# A nanobody interface with a putative quinol monooxygenase

The target is a putative quinol monooxygenase from Rhizobium, with the sequence: MIYVIAHLKTHPGKGAEVVSDAAPLIAGTRKEAGCIFYDLYQKPGEPDTLVFVSQWESREALEAHFAEPHIVAFQKATAELVADGRIEVVHSDKVEVL

The site considered here spans a helical stretch and the neighbouring strands. The binder is a 125-residue nanobody (VHH), which starts as: EVQLQASGGGFVQPGGSLRLSCAASGYTSDILMLGWFRQAPGKEREFVSAIRLGRRPVTYYADSVKGRFTISRDNSKNTVYLQMNSLRAEDTATYYCAPANPLFPFHALLGYDYWGQGTQVTVSS

Binding has not been measured, and every structure and effect described here comes from a structure prediction model. Numbering is sequential along each chain and follows no antibody scheme. Each mutant is built on, and compared with, the best design so far, called the baseline. All substitutions are in the binder.

## CDR1 and CDR2 beside the helices

D30W replaces a CDR1 aspartate whose contacts are unknown, because the starting design cannot be placed reliably on the target. The substitution is predicted to be neutral and is not kept. Trp30 hydrogen-bonds to target Arg59 through its backbone, an interaction that makes no use of the indole ring.

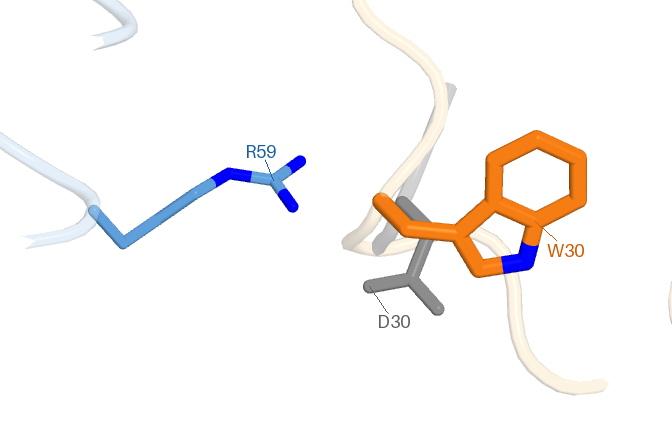
D30W near target Arg59, with the old side chain in gray, the new one in orange and the target in blue. Only one of the repeated predictions is pictured each time, with dashes for its possible hydrogen bonds; the text goes by what most predictions agree on, which may be fewer bonds.

R52N shortens a CDR2 arginine, also without defined contacts, and removes its charge. Predicted affinity rises sharply, and this mutant becomes the baseline. Asn52 hydrogen-bonds to the backbone of target Phe66, suggesting that a compact amide can approach the helix where a long cation fits poorly.

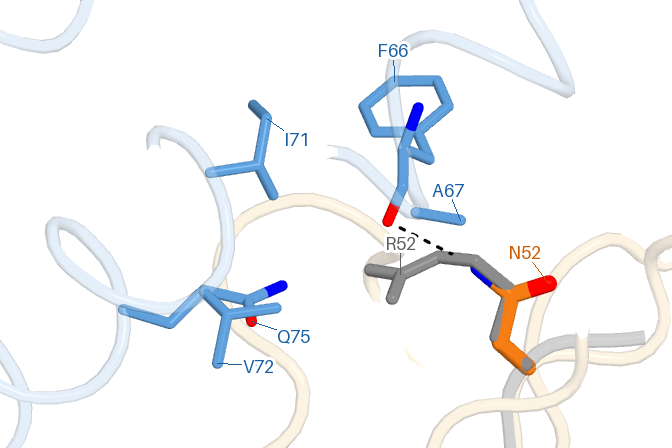
R52N with target Phe66, Ala67, Ile71, Val72 and Gln75.

N52V exchanges that amide, bonded to the target Phe66 backbone, for a branched hydrocarbon. The mutant is predicted to bind far more weakly. Val52 rests against target Phe66 and binder Tyr60 gains contact with target Val72, while binder Leu32 loses target Glu63. Small size alone seems insufficient, and asparagine's polarity probably matters in this setting.

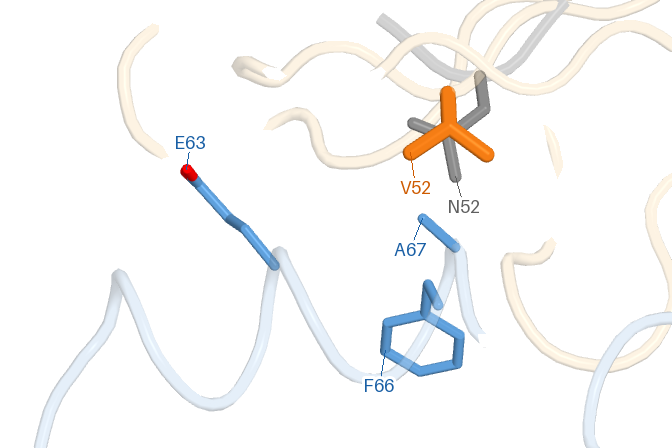
N52V with target Glu63, Phe66 and Ala67.

## Along the helical face

R55G+F106W alters CDR2 Arg55, which grazes target Glu60, and CDR3 Phe106, which lies against target Ala79. The pair is predicted to improve binding and is carried forward. Gly55 only brushes target Glu63, whereas Trp106 covers target Gln75 as well as Ala79. The backbones of binder Ile31 and Leu103 gain hydrogen bonds to target Arg59 and Gln75, respectively. Meanwhile, binder Leu32 loses target Glu63, binder Pro105 loses target Gln75, and the Asn52 hydrogen bond disappears. A broader ring and a more flexible CDR2 may let the nanobody settle differently, but their contributions cannot be separated.

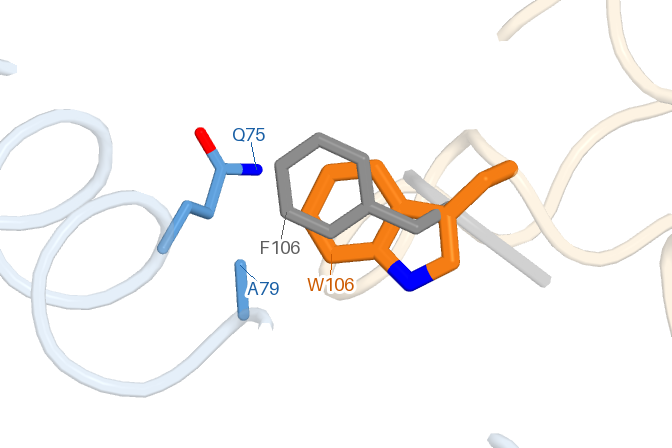
F106W with target Gln75 and Ala79.

I31P+V58A changes Ile31, whose backbone bonds to target Arg59, and Val58, which contacts target Ala67. Predicted affinity falls. Ala58 retains its contact, but Pro31 scarcely reaches the arginine. Binder Ser29 and Arg56 lose their hydrogen bonds to the target, although binder Asp30 gains a backbone bond to target Arg59 and Pro105 regains target Gln75. Proline may distort CDR1, though the smaller residue at 58 could also contribute.

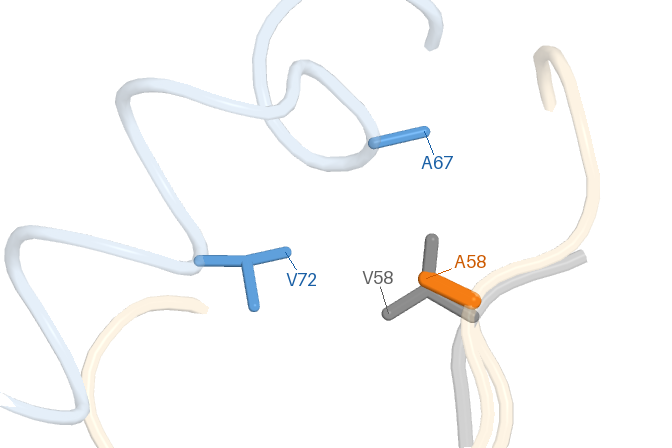
V58A with target Ala67 and Val72.

## CDR3 between helix and strands

P102Q replaces a proline that nestles against target Phe66 and Ile87 and bonds through its backbone to target Gln75. It is predicted to be strongly deleterious. Gln102 keeps all these interactions, and binder Leu32 regains target Glu63, so the contacts do not explain the result. Proline may be holding the loop in shape.

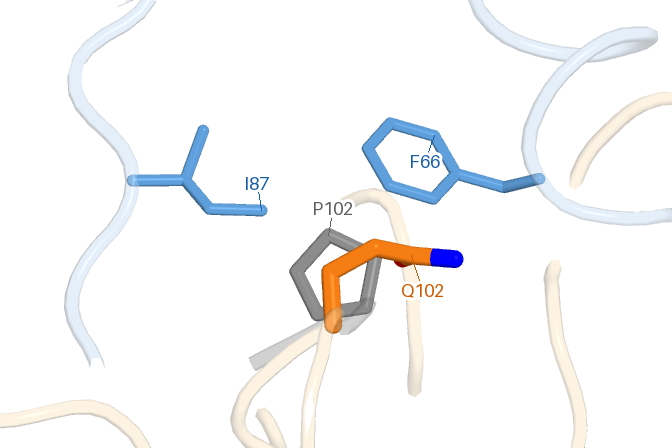
P102Q with target Phe66 and Ile87.

P102Y+F104Y changes the same proline together with Phe104, which sits against target Leu8 and Val82. Predicted affinity drops steeply. Tyr102 adds hydrogen bonds to the backbones of target Phe66 and Ala67 but leaves Ile87. Tyr104 bonds to target Thr78 and contacts Ala79 and Val82 but leaves Leu8, and binder Ile31 loses its bond to target Arg59. The new polar interactions apparently cannot replace the original nonpolar fit, though neither substitution can be blamed alone.

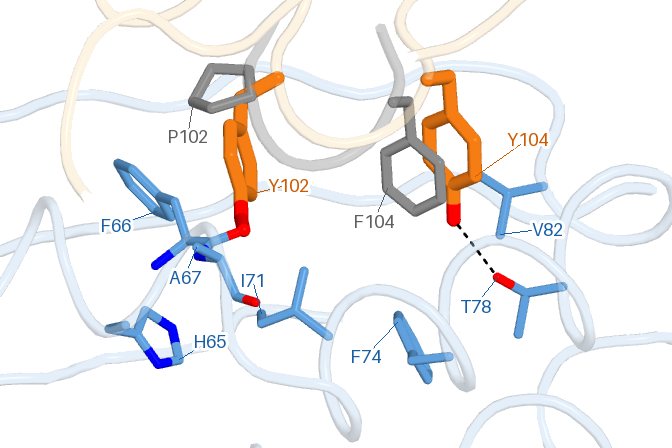
P102Y+F104Y with target residues including Phe66, Ala67, Thr78 and Val82.

## The flanks of the interface

L110I moves the branch point of a CDR3 leucine that leans on target Arg86. Predicted affinity is essentially unchanged, and the baseline stands. Ile110 only skims target Asp84, Gly85 and Arg86, which suggests that the leucine's packing contributes little.

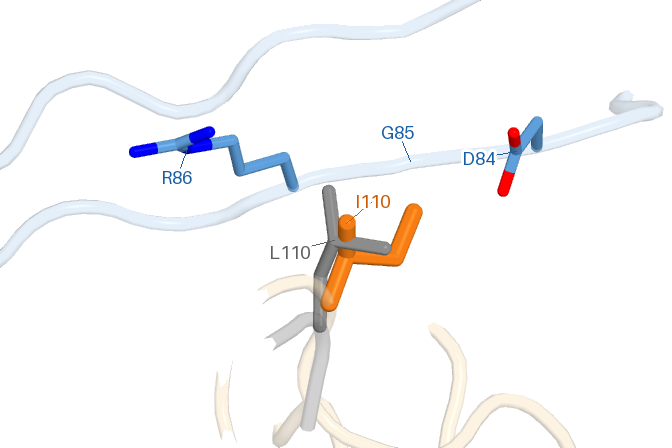
L110I with target Asp84, Gly85 and Arg86.

R56S removes a CDR2 side chain that hydrogen-bonds to the backbone of target Ala67. This is predicted to be neutral, and Arg56 stays. Ser56 hardly meets the alanine, so the bond appears dispensable, perhaps because water can replace it.

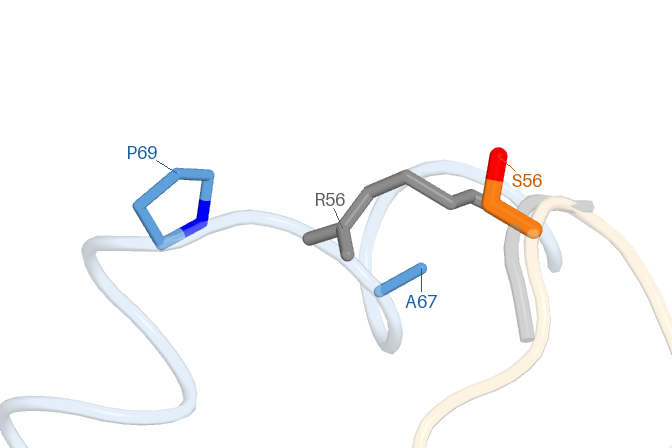
R56S with target Ala67 and Pro69.

L110K puts a positive charge in place of the leucine resting on target Arg86. The mutant is predicted to bind more tightly and becomes the baseline. Lys110 forms a salt bridge with target Asp84, and binder Pro105 again contacts target Gln75. Charge pairing probably offers something that neither leucine nor isoleucine can supply at this polar spot.

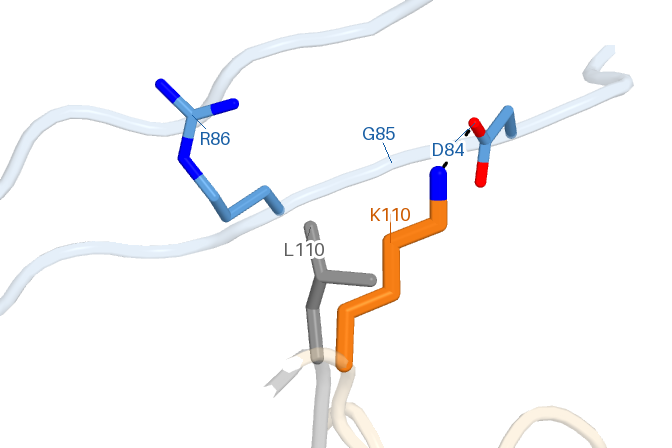
L110K with target Asp84, Gly85 and Arg86.

## Around target Phe66 and Ile87

L32R introduces a charge where CDR1 Leu32 lies against target Arg59, Leu62 and Phe66. It is predicted to impair binding severely, and the nanobody no longer has a reliable placement. A likely cause is the cost of putting a cation on nonpolar residues beside another arginine.

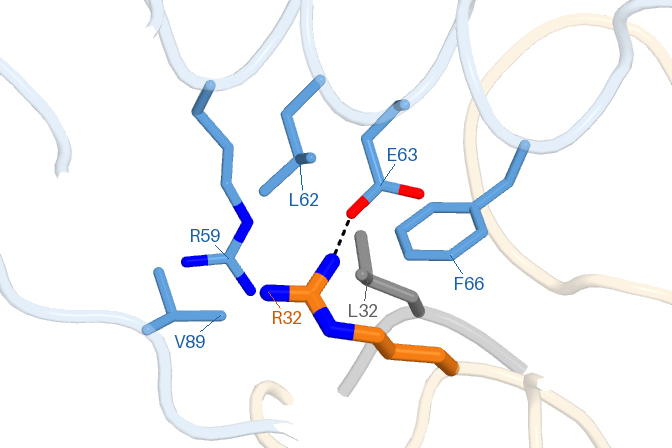
L32R with target Arg59, Leu62, Glu63, Phe66 and Val89.

L32F replaces the leucine on that same patch with an aromatic ring. Predicted binding changes little, and leucine is retained. Phe32 preserves the contacts and adds target Glu63, so the patch seems to accept a larger hydrophobe without rewarding it.

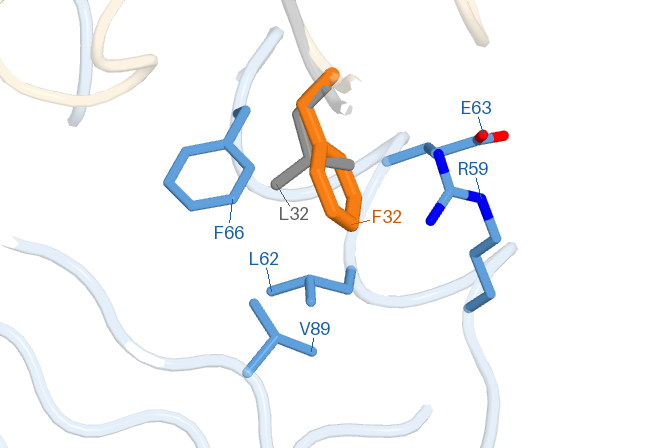
L32F with target Arg59, Leu62, Glu63, Phe66 and Val89.

N101D gives a negative charge to a CDR3 residue in only marginal contact with target Gly85, Arg86 and Ile87. The substitution is predicted to be neutral and is set aside. Asp101 remains just as loosely engaged and forms no salt bridge with the arginine, which may be why the charge brings nothing.

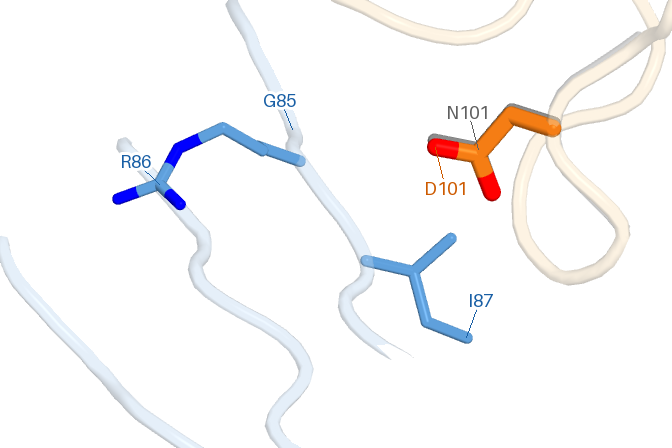
N101D with target Gly85, Arg86 and Ile87.

L32N swaps the leucine on target Arg59, Leu62 and Phe66 for a polar residue of similar size. A large fall in predicted affinity follows. Asn32 makes only glancing contact with target Arg59, Glu63 and Phe66, and binder Ile31 loses its backbone bond. Since phenylalanine is tolerated, hydrophobicity seems more important than exact shape.

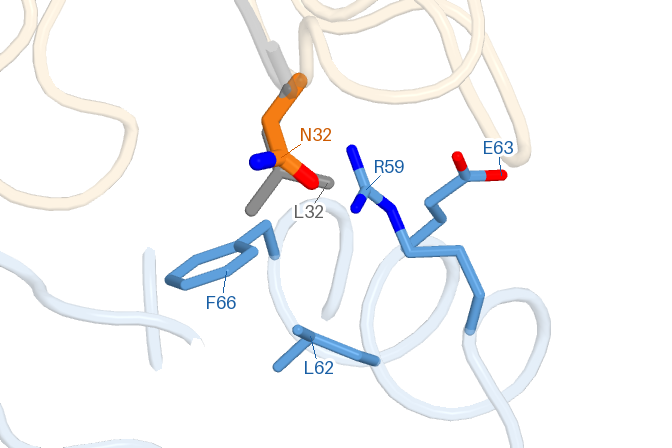
L32N with target Arg59, Leu62, Glu63 and Phe66.

G54P constrains a CDR2 glycine that lightly touches target Glu63. The mutant is predicted to bind more weakly. Pro54 sits more fully against the glutamate, but binder Ile31 loses its bond to target Arg59 and binder Leu32 parts from target Leu62. The local gain may come at the cost of displacing CDR1.

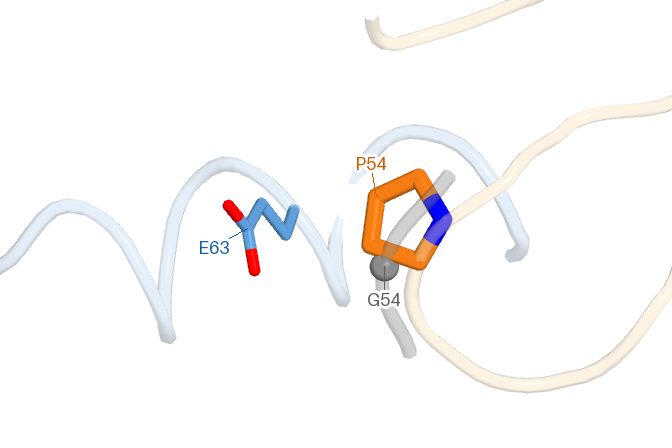
G54P with target Glu63.

## The CDR3 and CDR1 contact patches

F104W enlarges the ring that, in this baseline, contacts target Leu8, Phe74 and Val82. It is predicted to be deleterious. Trp104 keeps target Leu8 and Val82 and bonds to Thr78 but loses Phe74, while binder Leu103 trades target Phe74 for Ile87. As with the tyrosine-containing double mutant, a bond to the threonine brings no net gain, suggesting that phenylalanine fits this surface better.

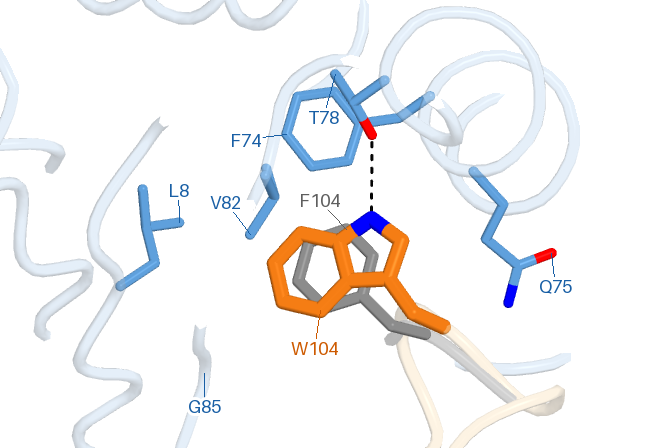
F104W with target residues including Leu8, Phe74, Thr78 and Val82.

S29V replaces a CDR1 serine whose backbone bonds to target Arg59. Predicted affinity holds level, and serine stays. Val29 has no persistent target contact, implying that this particular bond is expendable.

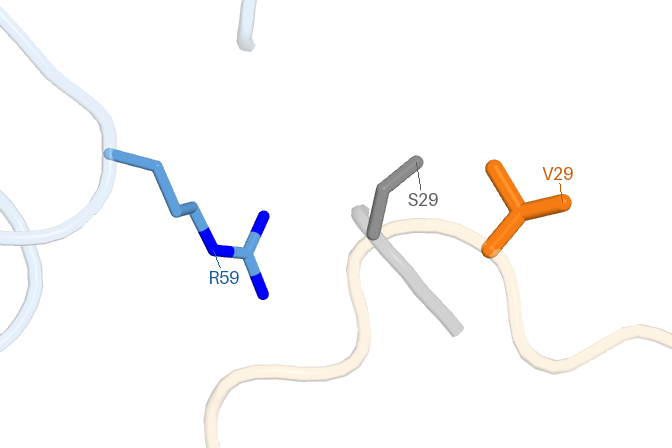
S29V with target Arg59.

L32K substitutes lysine for the leucine covering target Arg59, Leu62 and Phe66. Binding is predicted to be much weaker, and no dependable arrangement of the complex emerges. Together with the arginine and asparagine mutants, this points to a need for a nonpolar side chain.

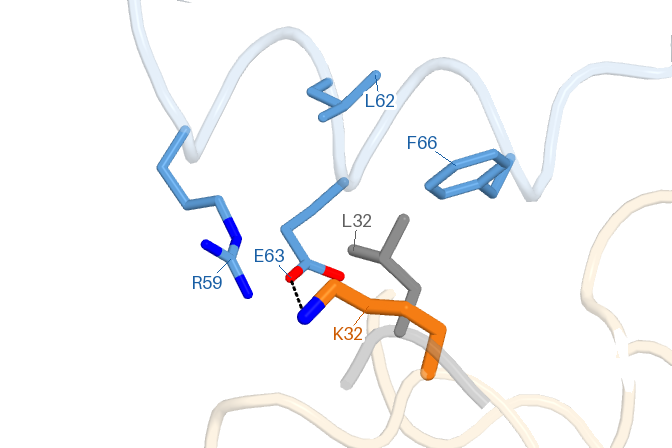
L32K with target Arg59, Leu62, Glu63 and Phe66.

S29E+D30W changes Ser29, with its backbone bond to target Arg59, and Asp30, which hydrogen-bonds to target His91. The combination is predicted to be neutral and is not adopted. Glu29 keeps the backbone bond, while Trp30 gives up the histidine and merely grazes the arginine. Consistent with the single mutants, both positions appear permissive.

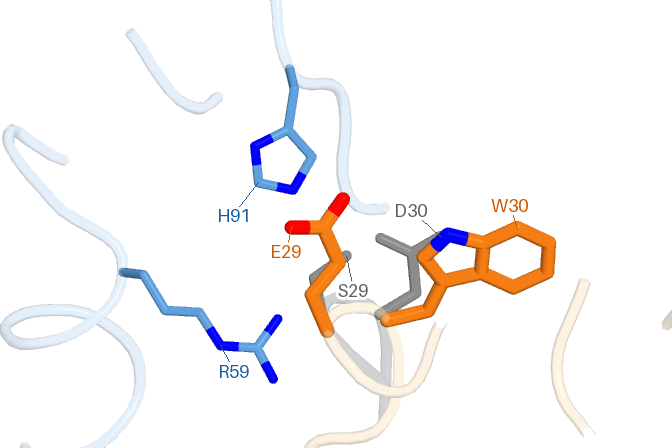
S29E+D30W with target Arg59 and His91.

## The interface as a whole

The best design carries R52N+R55G+F106W+L110K. It has a confidently modelled interface and is predicted to bind far more tightly than the starting nanobody. Its sequence is: EVQLQASGGGFVQPGGSLRLSCAASGYTSDILMLGWFRQAPGKEREFVSAINLGGRPVTYYADSVKGRFTISRDNSKNTVYLQMNSLRAEDTATYYCAPANPLFPWHALKGYDYWGQGTQVTVSS

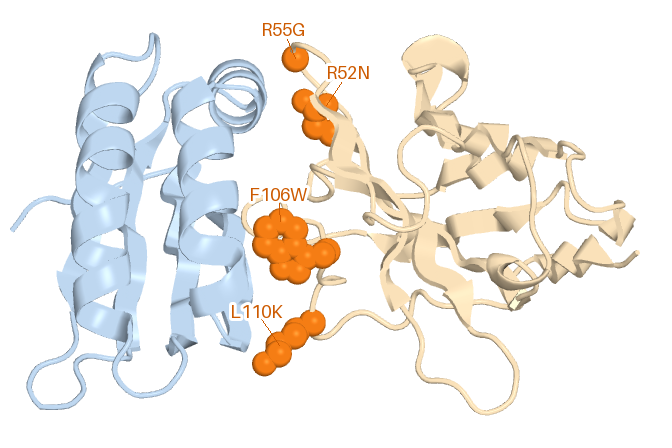
The final complex, with the target in pale blue, the binder in pale orange and side chains that differ from the start as orange spheres.

The predictions favor a binder with hydrophobic anchors in CDR1 and CDR3. Position 32 needs a nonpolar side chain, leucine or phenylalanine, against target Arg59, Leu62 and Phe66, beside the backbone bond from binder Ile31 to that arginine. In CDR3, Pro102 meets target Phe66 and Ile87, Leu103 meets target Phe52 and Phe74, and Phe104 meets target Leu8, Phe74 and Val82. Target Gln75 is held by the backbones of binder residues 102 and 103 and by binder Tyr60, Pro105 and Trp106.

Around these anchors, the predictions favor asparagine at 52, although its hydrogen bond does not persist, Gly55 and Trp106 as a pair, and lysine at 110 opposite target Asp84. Binder positions 29, 30, 56 and 101 tolerate the substitutions tried. The predictions argue against charged or polar residues at 32, replacement of Pro102, larger rings at 104, proline at 54 and the I31P+V58A combination. An added hydrogen bond is not expected to compensate for disturbing the hydrophobic fit.